# Designing a minibinder for a Skermanella aerolata protein

The target is a restriction endonuclease domain-containing protein from Skermanella aerolata.

Target sequence: MNQELRVSKRGNTMIDYRRRHVPGPDRLREFLADPPEGLELQGGHLVPLRPLSAYRSRMIARIGGLLSRHLLRTGEPLRLGLSVHASPYGEDSCLVVDLAVTTDPDWYHPAHPRPVLAIEIMSGEPEEDGLAIGRRLLRTGSLKEIVVLHADLPLAMVWRTKTRRAMVGGPADHPDFVTGPMRLDSIGLNLDIGAIYRNERTGALA

Starting minibinder sequence: MKRRRRKIPFRVIVDGEAVPVTVIFLFDDETIAGVLVVSEDTEAGRRALEIIARYLESLGIKVLRKEVLEDGEEVEEEE

A model of the two together, with the target as the first chain:
């Protein structure tokens, strides 16, 4: 953060960051060399990160524990807040994910980020669209599964980029909605979506 | 037809089973005027419908109608 006064993040309050274009080649490389605080790169545009709420923080910690215990059994490292390259044309996006799993030992070097699983937790802000979050991640190319968790409802949206359903007939971009047991096939983990949430949910969007 | 419509099929996993729910988005120009949510007339279908409807309502989208299909009924296809 520069020394200039800026409108700071305030929990669940939406922050009106000025969107700007970042034209030219190598926008991704420039972004990664000096990532601006609180922003990600979407198709050459600097876009504010989703606010960190109390629910998001607790769910990141809870899910991170579940993933870490599982990955310790398999020997794979878990990283939080990963950057992913999210354009099929190899351009100008670097999305920040809450949790991601990769087999790449050089995970934090974003030149070739290739996660197999991304998990995003919605912030609960009024304009937040969980379907749009998942769709932007689909463009990464390496992701086999994408999970977007609702901020308050015990609900996940799950995309699987190479499933037979995506190939056979339905629109490939639409997730499954899951409230209970499921399997994260990308990492071989059985997970209960309802168990991730506690009974003290509040409706951030209500 | 005056409003633009988009039919989007979703799948809801209820007790390990994928249950289809169709959401029909109704647009006024570029804004969502509301949605119709349609499922099979089964217990799993009704539960799946409520899950989708609650999600859409949590986003501030007005759910205009929740319907179950009787045997042989079809959801109107996207134009």
């Amino acid at each position: 953060m520069n020394q200039e006064l800026r409108v700071s993040k305030r929990g669940n309050t939406m922050i009106d960051y000025r969107r700007r274009h970042v034209p030219g080649p190598d926008r991704l490389r420039e972004f990664l060399a000096d990532p601006p605080e609180g922003l990600e790169l979407q198709g050459g545009h600097l876009v504010p990160l989703r606010p960190l709420s109390a629910y998001r923080s607790r769910m990141i910690a809870r899910i991170g524990g579940l993933l870490s215990r599982h990955l310790l059994r398999t020997g794979e490292p878990l990283r939080l807040g990963l950057s992913v390259h999210a354009s099929p044309y190899g351009e100008d996006s670097c999305l920040v994910v809450d949790l991601a799993v990769t087999t790449d030992p050089d995970w934090y070097h974003p030149a070739h980020p290739r996660p197999v699983l991304a998990i995003e937790i919605m912030s609960g802000e009024p304009e937040e669209d969980g379907l749009a979050i998942g769709r932007r991640l689909l463009r990464t190319g390496s992701l086999k599964e994408i999970v977007v968790l609702h901020a308050d409802l015990p609900l996940a949206m799950v995309w699987r980029t190479k499933t037979r359903r995506a190939m056979v007939g339905g629109p490939a971009d639409h997730p499954d909605f899951v409230t209970g047991p499921m399997r994260l096939d990308s990492i071989g983990l059985n997970l209960d979506i309802g168990a991730i949430y506690r009974n003290e949910r509040t409706g951030a969007l209500a | 037809m005056k409003r633009r419509r988009r039919k989007i099929p979703f799948r809801v996993i209820v007790d390990g089973e994928a249950v289809p729910v169709t959401v029909i988005f109704l647009f006024d120009d570029e804004t969502i005027a509301g949605v119709l949510v349609v499922s099979e007339d089964t217990e799993a279908g009704r539960r799946a419908l409520e899950i989708i409807a609650r999600y859409l309502e949590s986003l501030g989208i007005k759910v205009l109608r929740k319907e179950v299909l009787e045997d042989g009924e079809e959801v109107e296809e996207e134009e």

Every structure and outcome here is a computed prediction, not a laboratory measurement.

## The binder's first helix and first strand

The first mutant carries R54K, at a binder helix position where arginine rests against the target's L153. The predicted effect is neutral, so the starting design remains the reference, the best design so far and the one each mutant is built on. Lysine only grazes L153, which suggests that close contact there is not essential.

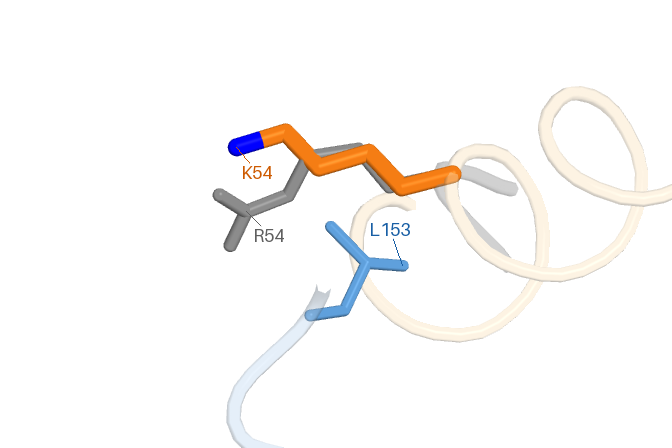
R54K beside the target's L153, with the old side chain in gray, the new one in orange and target residues in blue. In every panel, a dashed line is a polar contact in that particular model; the text counts only contacts that most of the models share.

Y55M replaces a binder tyrosine that lies against the target's H150, L155, M157 and F177. The mutant is predicted to bind worse. It has no reliable placement on the target, so its contacts are unknown. Methionine is hydrophobic, but a slim, flexible chain probably cannot cover this patch as a broad ring does.

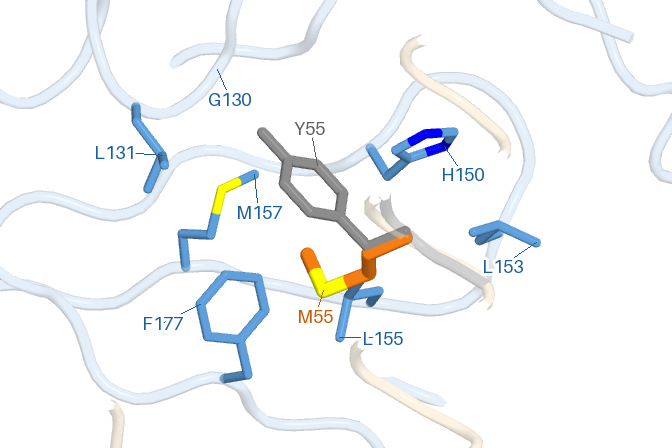
Y55M laid onto the reference pose, with target residues including H150, L155, M157 and F177.

S58H changes the binder serine that forms a hydrogen bond with the target's H150. The predicted effect is negative. The binding mode becomes uncertain, perhaps because histidine is too large to offer a polar group where the serine hydroxyl sits.

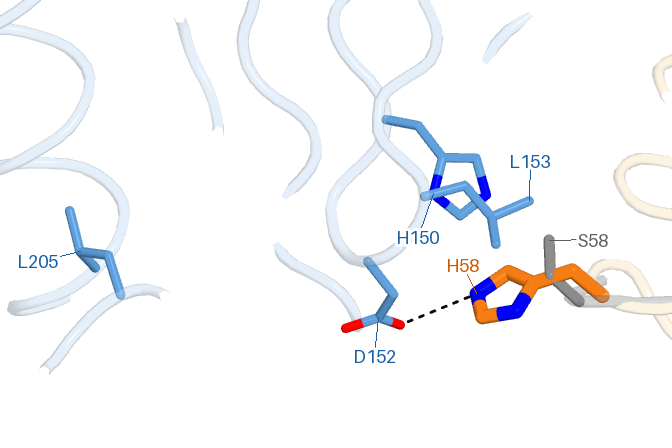
S58H with the target's H150, D152, L153 and L205.

The next mutant combines I8Q, R11Y, R54L and Y55F. On the binder's first strand, I8 touches the target's H174, while R11 forms a salt bridge with D176 and a backbone hydrogen bond with F177. On the helix, R54 meets the target's L153, and Y55 covers the patch around L155. Together the mutations are predicted to destabilize the complex. No dependable arrangement emerges. Losing the salt bridge, a hydrophobic contact or the tyrosine hydroxyl could each matter, but their effects cannot be separated.

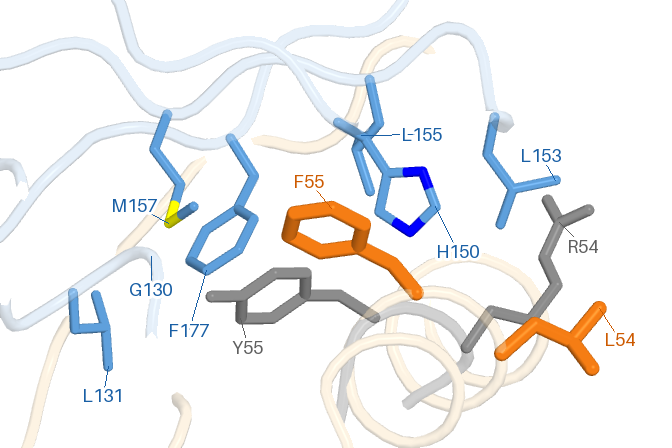
Y55F and R54L with target residues including H150, L153, L155 and F177.

## Side chains around the target's F177

I52Y puts an aromatic ring on the binder helix where isoleucine leans on the target's F177. This mutant is predicted to bind worse, and its position on the target is unresolved. The binder's F10, V12 and Y55 also surround F177, so there may be too little room for another ring.

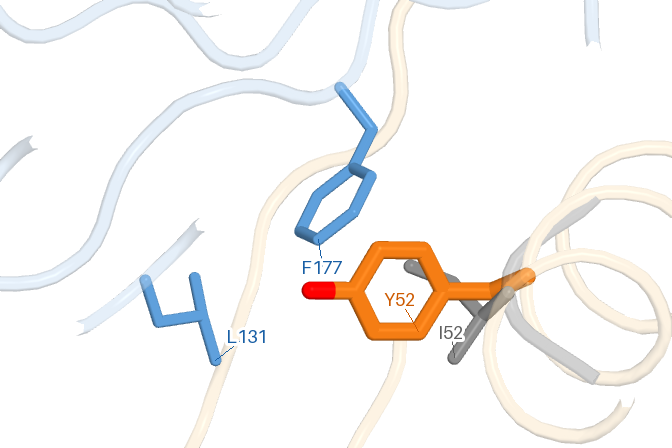
I52Y superimposed on the reference pose, near the target's L131 and F177.

V12W enlarges a binder valine that contacts the same F177 from the first strand. The mutation is predicted to destabilize the complex. No trustworthy contacts can be assigned, but crowding is a plausible cause, since tryptophan must fit between R11 and I13, whose backbones hold the binder strand close to the target.

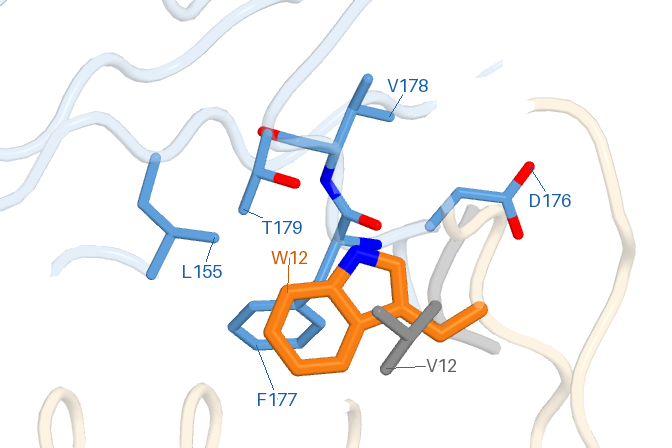
V12W laid onto the reference pose, with the target's L155, D176, F177, V178 and T179.

Y55D places a short acidic side chain where the binder's tyrosine covers the target's H150, L155, M157 and F177. The predicted effect is negative, and the binder finds no well-defined position. Aspartate offers little nonpolar surface, and burying its charge against a largely hydrophobic patch would probably be costly.

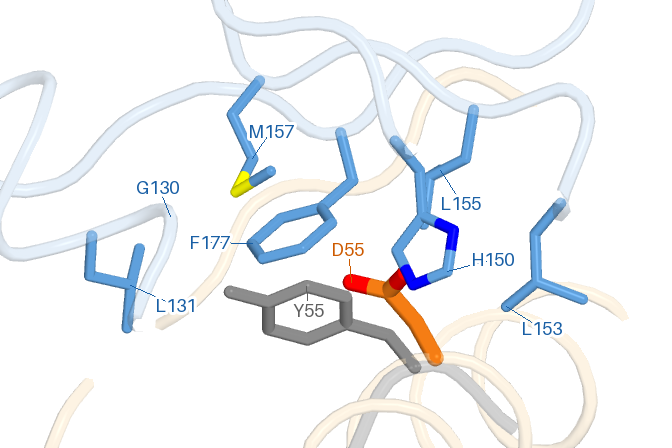
Y55D overlaid on the reference pose, with target residues including H150, L155, M157 and F177.

V12I adds a single carbon to the binder side chain that meets the target's F177. The mutant is predicted to bind worse. How it would sit on the target is unclear. Since both a small and a large increase in size are unfavorable, position 12 appears to be a tight space suited to valine.

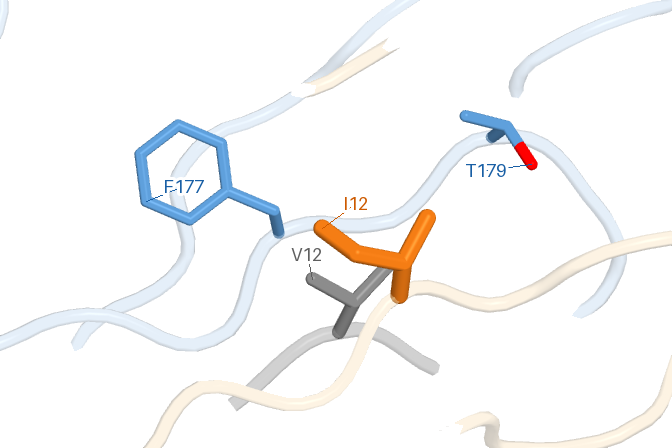
V12I beside the target's F177 and T179.

I52L moves the branch point of another binder side chain touching the target's F177, without changing its size. Predicted binding is about the same, and the reference keeps isoleucine. Leucine preserves the F177 contact. Taken with I52Y, this suggests that position 52 accepts different aliphatic shapes more readily than a bulky ring.

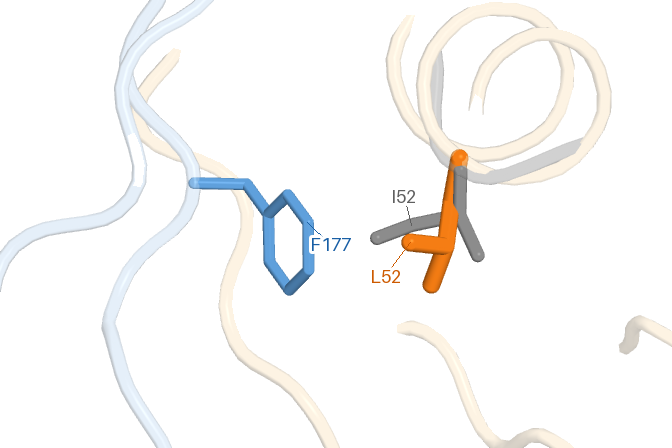
I52L beside the target's F177.

Y55T substitutes a small, branched, polar residue for the binder ring that spans the target's H150, L155, M157 and F177. It is predicted to destabilize the complex, leaving no credible bound arrangement. Hydrophobic, acidic and polar replacements have now all fallen short, which points to the missing tyrosine ring as their likely shared problem.

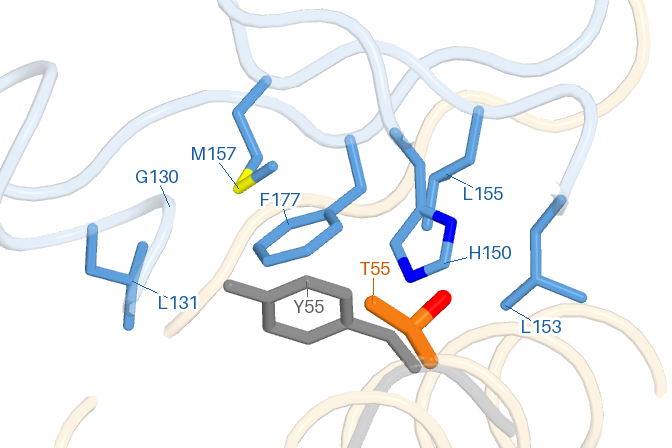
Y55T laid onto the reference pose, with target residues including H150, L155, M157 and F177.

## The target's H174 loop and the binder's helix face

P9T replaces a proline in the binder's first strand that only brushes the target's H174. The mutant is predicted to bind far better and becomes the reference. Threonine makes no consistent contact with the target, so its own contacts do not explain the gain.

The backbone offers a possible reason. Proline lacks an amide hydrogen and fits poorly in a regular β-strand, whereas threonine favors that conformation. A more regular strand could present the binder's neighboring I8, F10 and R11 more effectively.

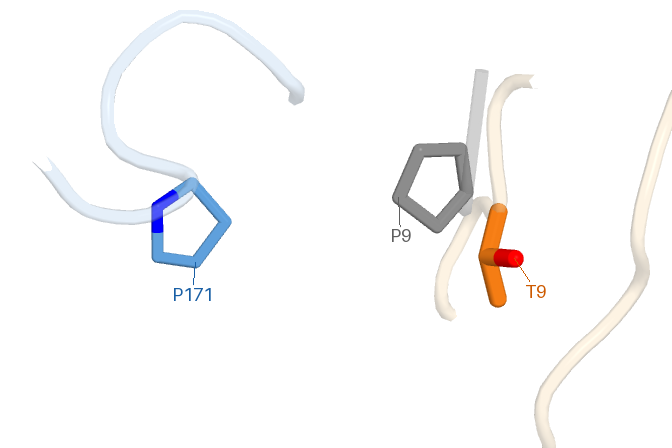
P9T with the target's P171.

With T9 carried forward, I51F enlarges a binder helix residue that rests on the target's T179. The predicted effect is strongly negative. Phenylalanine still meets T179, and the binder's I13 gains a backbone hydrogen bond to that residue, but the binder's F10 loses contact with the target's L131. The larger ring may disturb the fit across the interface, although these modest changes do not clearly account for so large a loss.

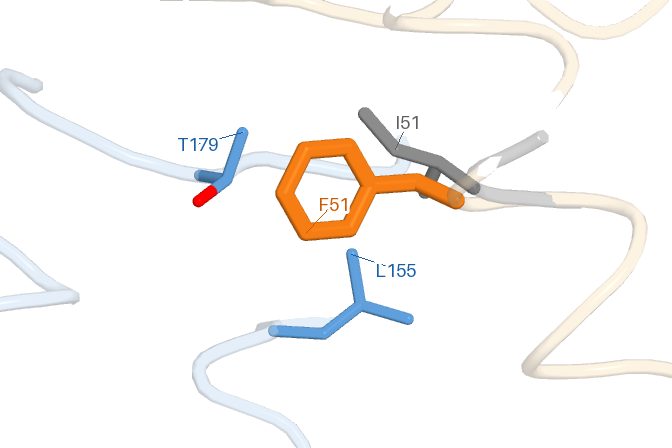
I51F near the target's L155 and T179.

R11K, V12I, R54Y and Y55I come together in the next mutant. In the reference, the binder's R11 pairs with the target's D176, V12 touches F177 and R54 touches L153. The binder's Y55 now reaches the target's L131 as well as its earlier partners. The mutant is predicted to bind far worse, with no reliable placement. V12I was unfavorable alone, as was each single replacement of Y55, so both are suspects, but neither is isolated here.

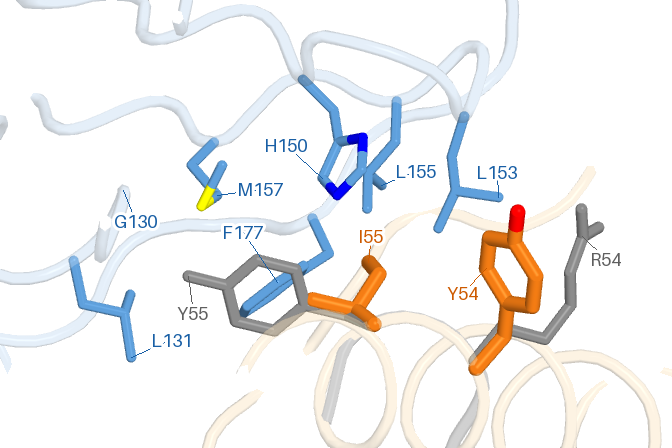
Y55I and R54Y superimposed on the reference pose, with target residues including L131, L153, L155 and F177.

Another mutant joins I13V, Y55H, S58T and L59F. The binder's I13 lies against the target's D176 and V178 and shares a backbone hydrogen bond with F177. On the helix, Y55 covers its largely hydrophobic patch, S58 bonds to the target's H150, and L59 skims the target's E128. The set is predicted to destabilize the complex greatly. Its contacts cannot be established. Histidine may be too small and polar to stand in for tyrosine, but any of the other mutations could contribute.

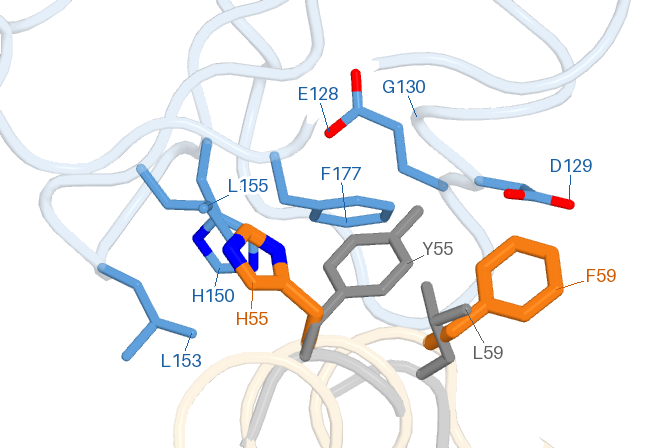
Y55H and L59F overlaid on the reference pose, with target residues including E128, H150, L155 and F177.

F10Y adds a hydroxyl to the binder ring that contacts the target's L131, H174 and F177. The predicted effect is positive, and Y10 joins T9 in the reference. Tyrosine stays against L131 and F177 but no longer rests on H174, and no new contact explains the improvement. Possibly the ring preserves the hydrophobic fit while the hydroxyl suits a partly exposed edge.

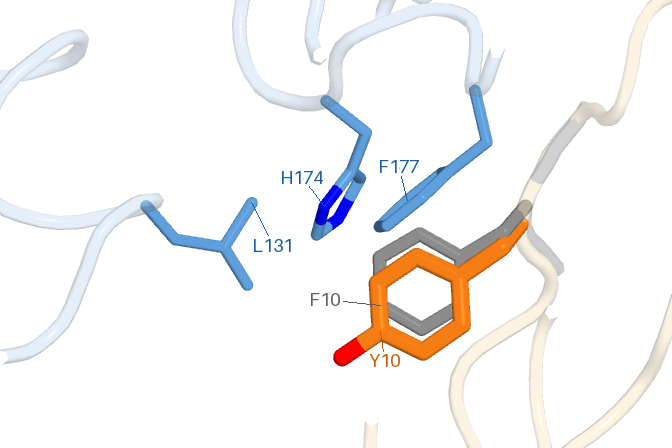
F10Y among the target's L131, H174 and F177.

## The helix and the surrounding scaffold

R54E reverses the charge of the binder residue lying against the target's L153. The mutant is predicted to bind worse. Glutamate keeps the L153 contact, whereas lysine loosened it at no cost, so charge seems to matter more than packing here. Repulsion from an acidic target residue, such as the neighboring D152, is one possibility.

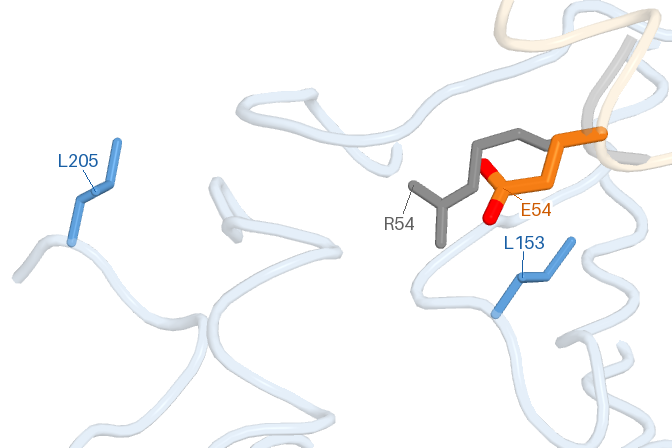
R54E with the target's L153 and L205.

V38T alters a residue on the binder's third strand that has no lasting contact with the target. The predicted effect is neutral, and the mutation is not kept. Threonine also stays clear of the target, and its valine-like shape probably leaves the fold undisturbed.

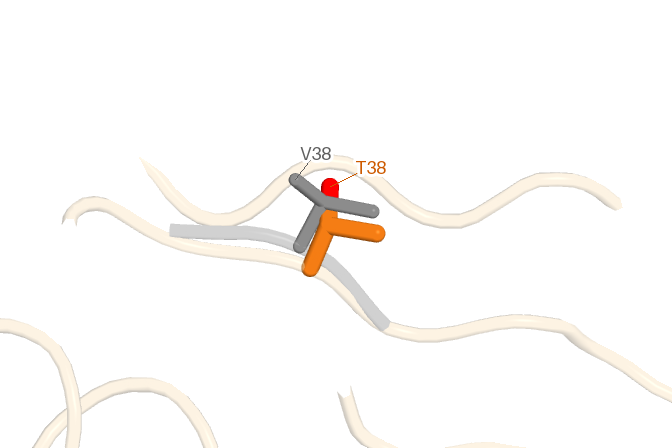
V38T, with no target residue close enough to be drawn.

The next mutant combines A44L, I51V, I52M and D71E. The binder's I51 rests on the target's T179 and I52 on its F177, while A44 in the helix and D71 in a loop make no regular target contact. The combination is predicted to stabilize the complex, and all four mutations enter the reference.

The binder shifts on the target. Its V51 lightly touches L155 and T179, M52 maintains contact with F177, and L44 and E71 still lack consistent partners. The binder's I13 gains a backbone hydrogen bond with the target's T179, while Y10 loses L131. A smaller residue at 51 and a flexible one at 52 may let the helix settle more comfortably, but no single mutation can take the credit. The same bond appeared and the same L131 contact vanished with the unfavorable I51F, so that exchange alone does not explain the gain.

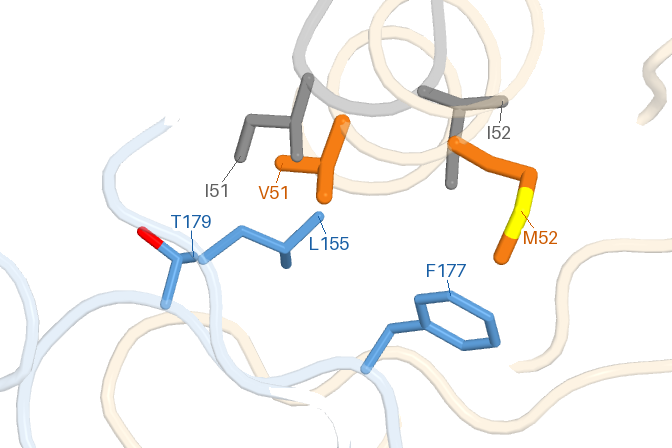
I51V and I52M with the target's L155, F177 and T179.

## The interface as a whole

The best design overall carries P9T, F10Y, A44L, I51V, I52M and D71E. It is predicted to bind far better than the starting design, and its interface is modelled with confidence.

Final sequence: MKRRRRKITYRVIVDGEAVPVTVIFLFDDETIAGVLVVSEDTELGRRALEVMARYLESLGIKVLRKEVLEEGEEVEEEE

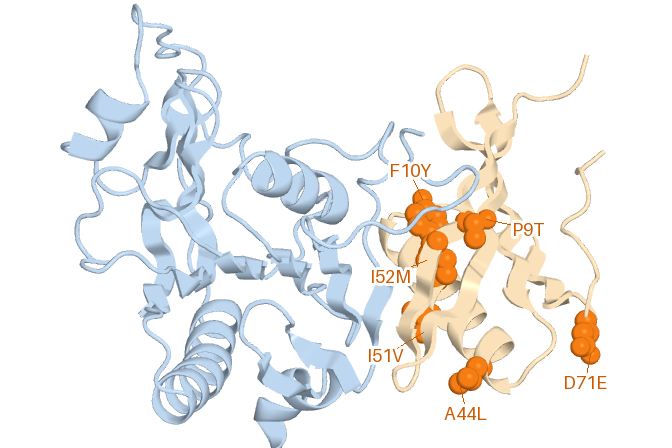
The whole final complex, with the target in pale blue, the binder in pale orange and the side chains that differ from the start as orange spheres.

The predictions favor a binder strand that pairs with the target's backbone at F177 and T179, through binder positions 11 and 13. Along that strand, they prefer threonine to proline at 9, tyrosine to phenylalanine at 10, and valine to larger residues at 12. The best design also retains I8 against the target's H174, the salt bridge from R11 to D176, and I13 against D176 and V178, although none of these binder positions is tested alone.

On the binder helix, the predictions favor tyrosine at 55 to cover the target's H150, L155, M157 and F177, and serine at 58 to bond with H150. Position 52 suits a medium-sized, nonaromatic hydrophobic side chain against F177, position 51 a compact aliphatic one, and position 54 a positive charge.

The changes to avoid, by these predictions, are aromatic rings at binder positions 51 and 52, added bulk at 12 and 58, an acidic residue at 54, and loss of the tyrosine at 55.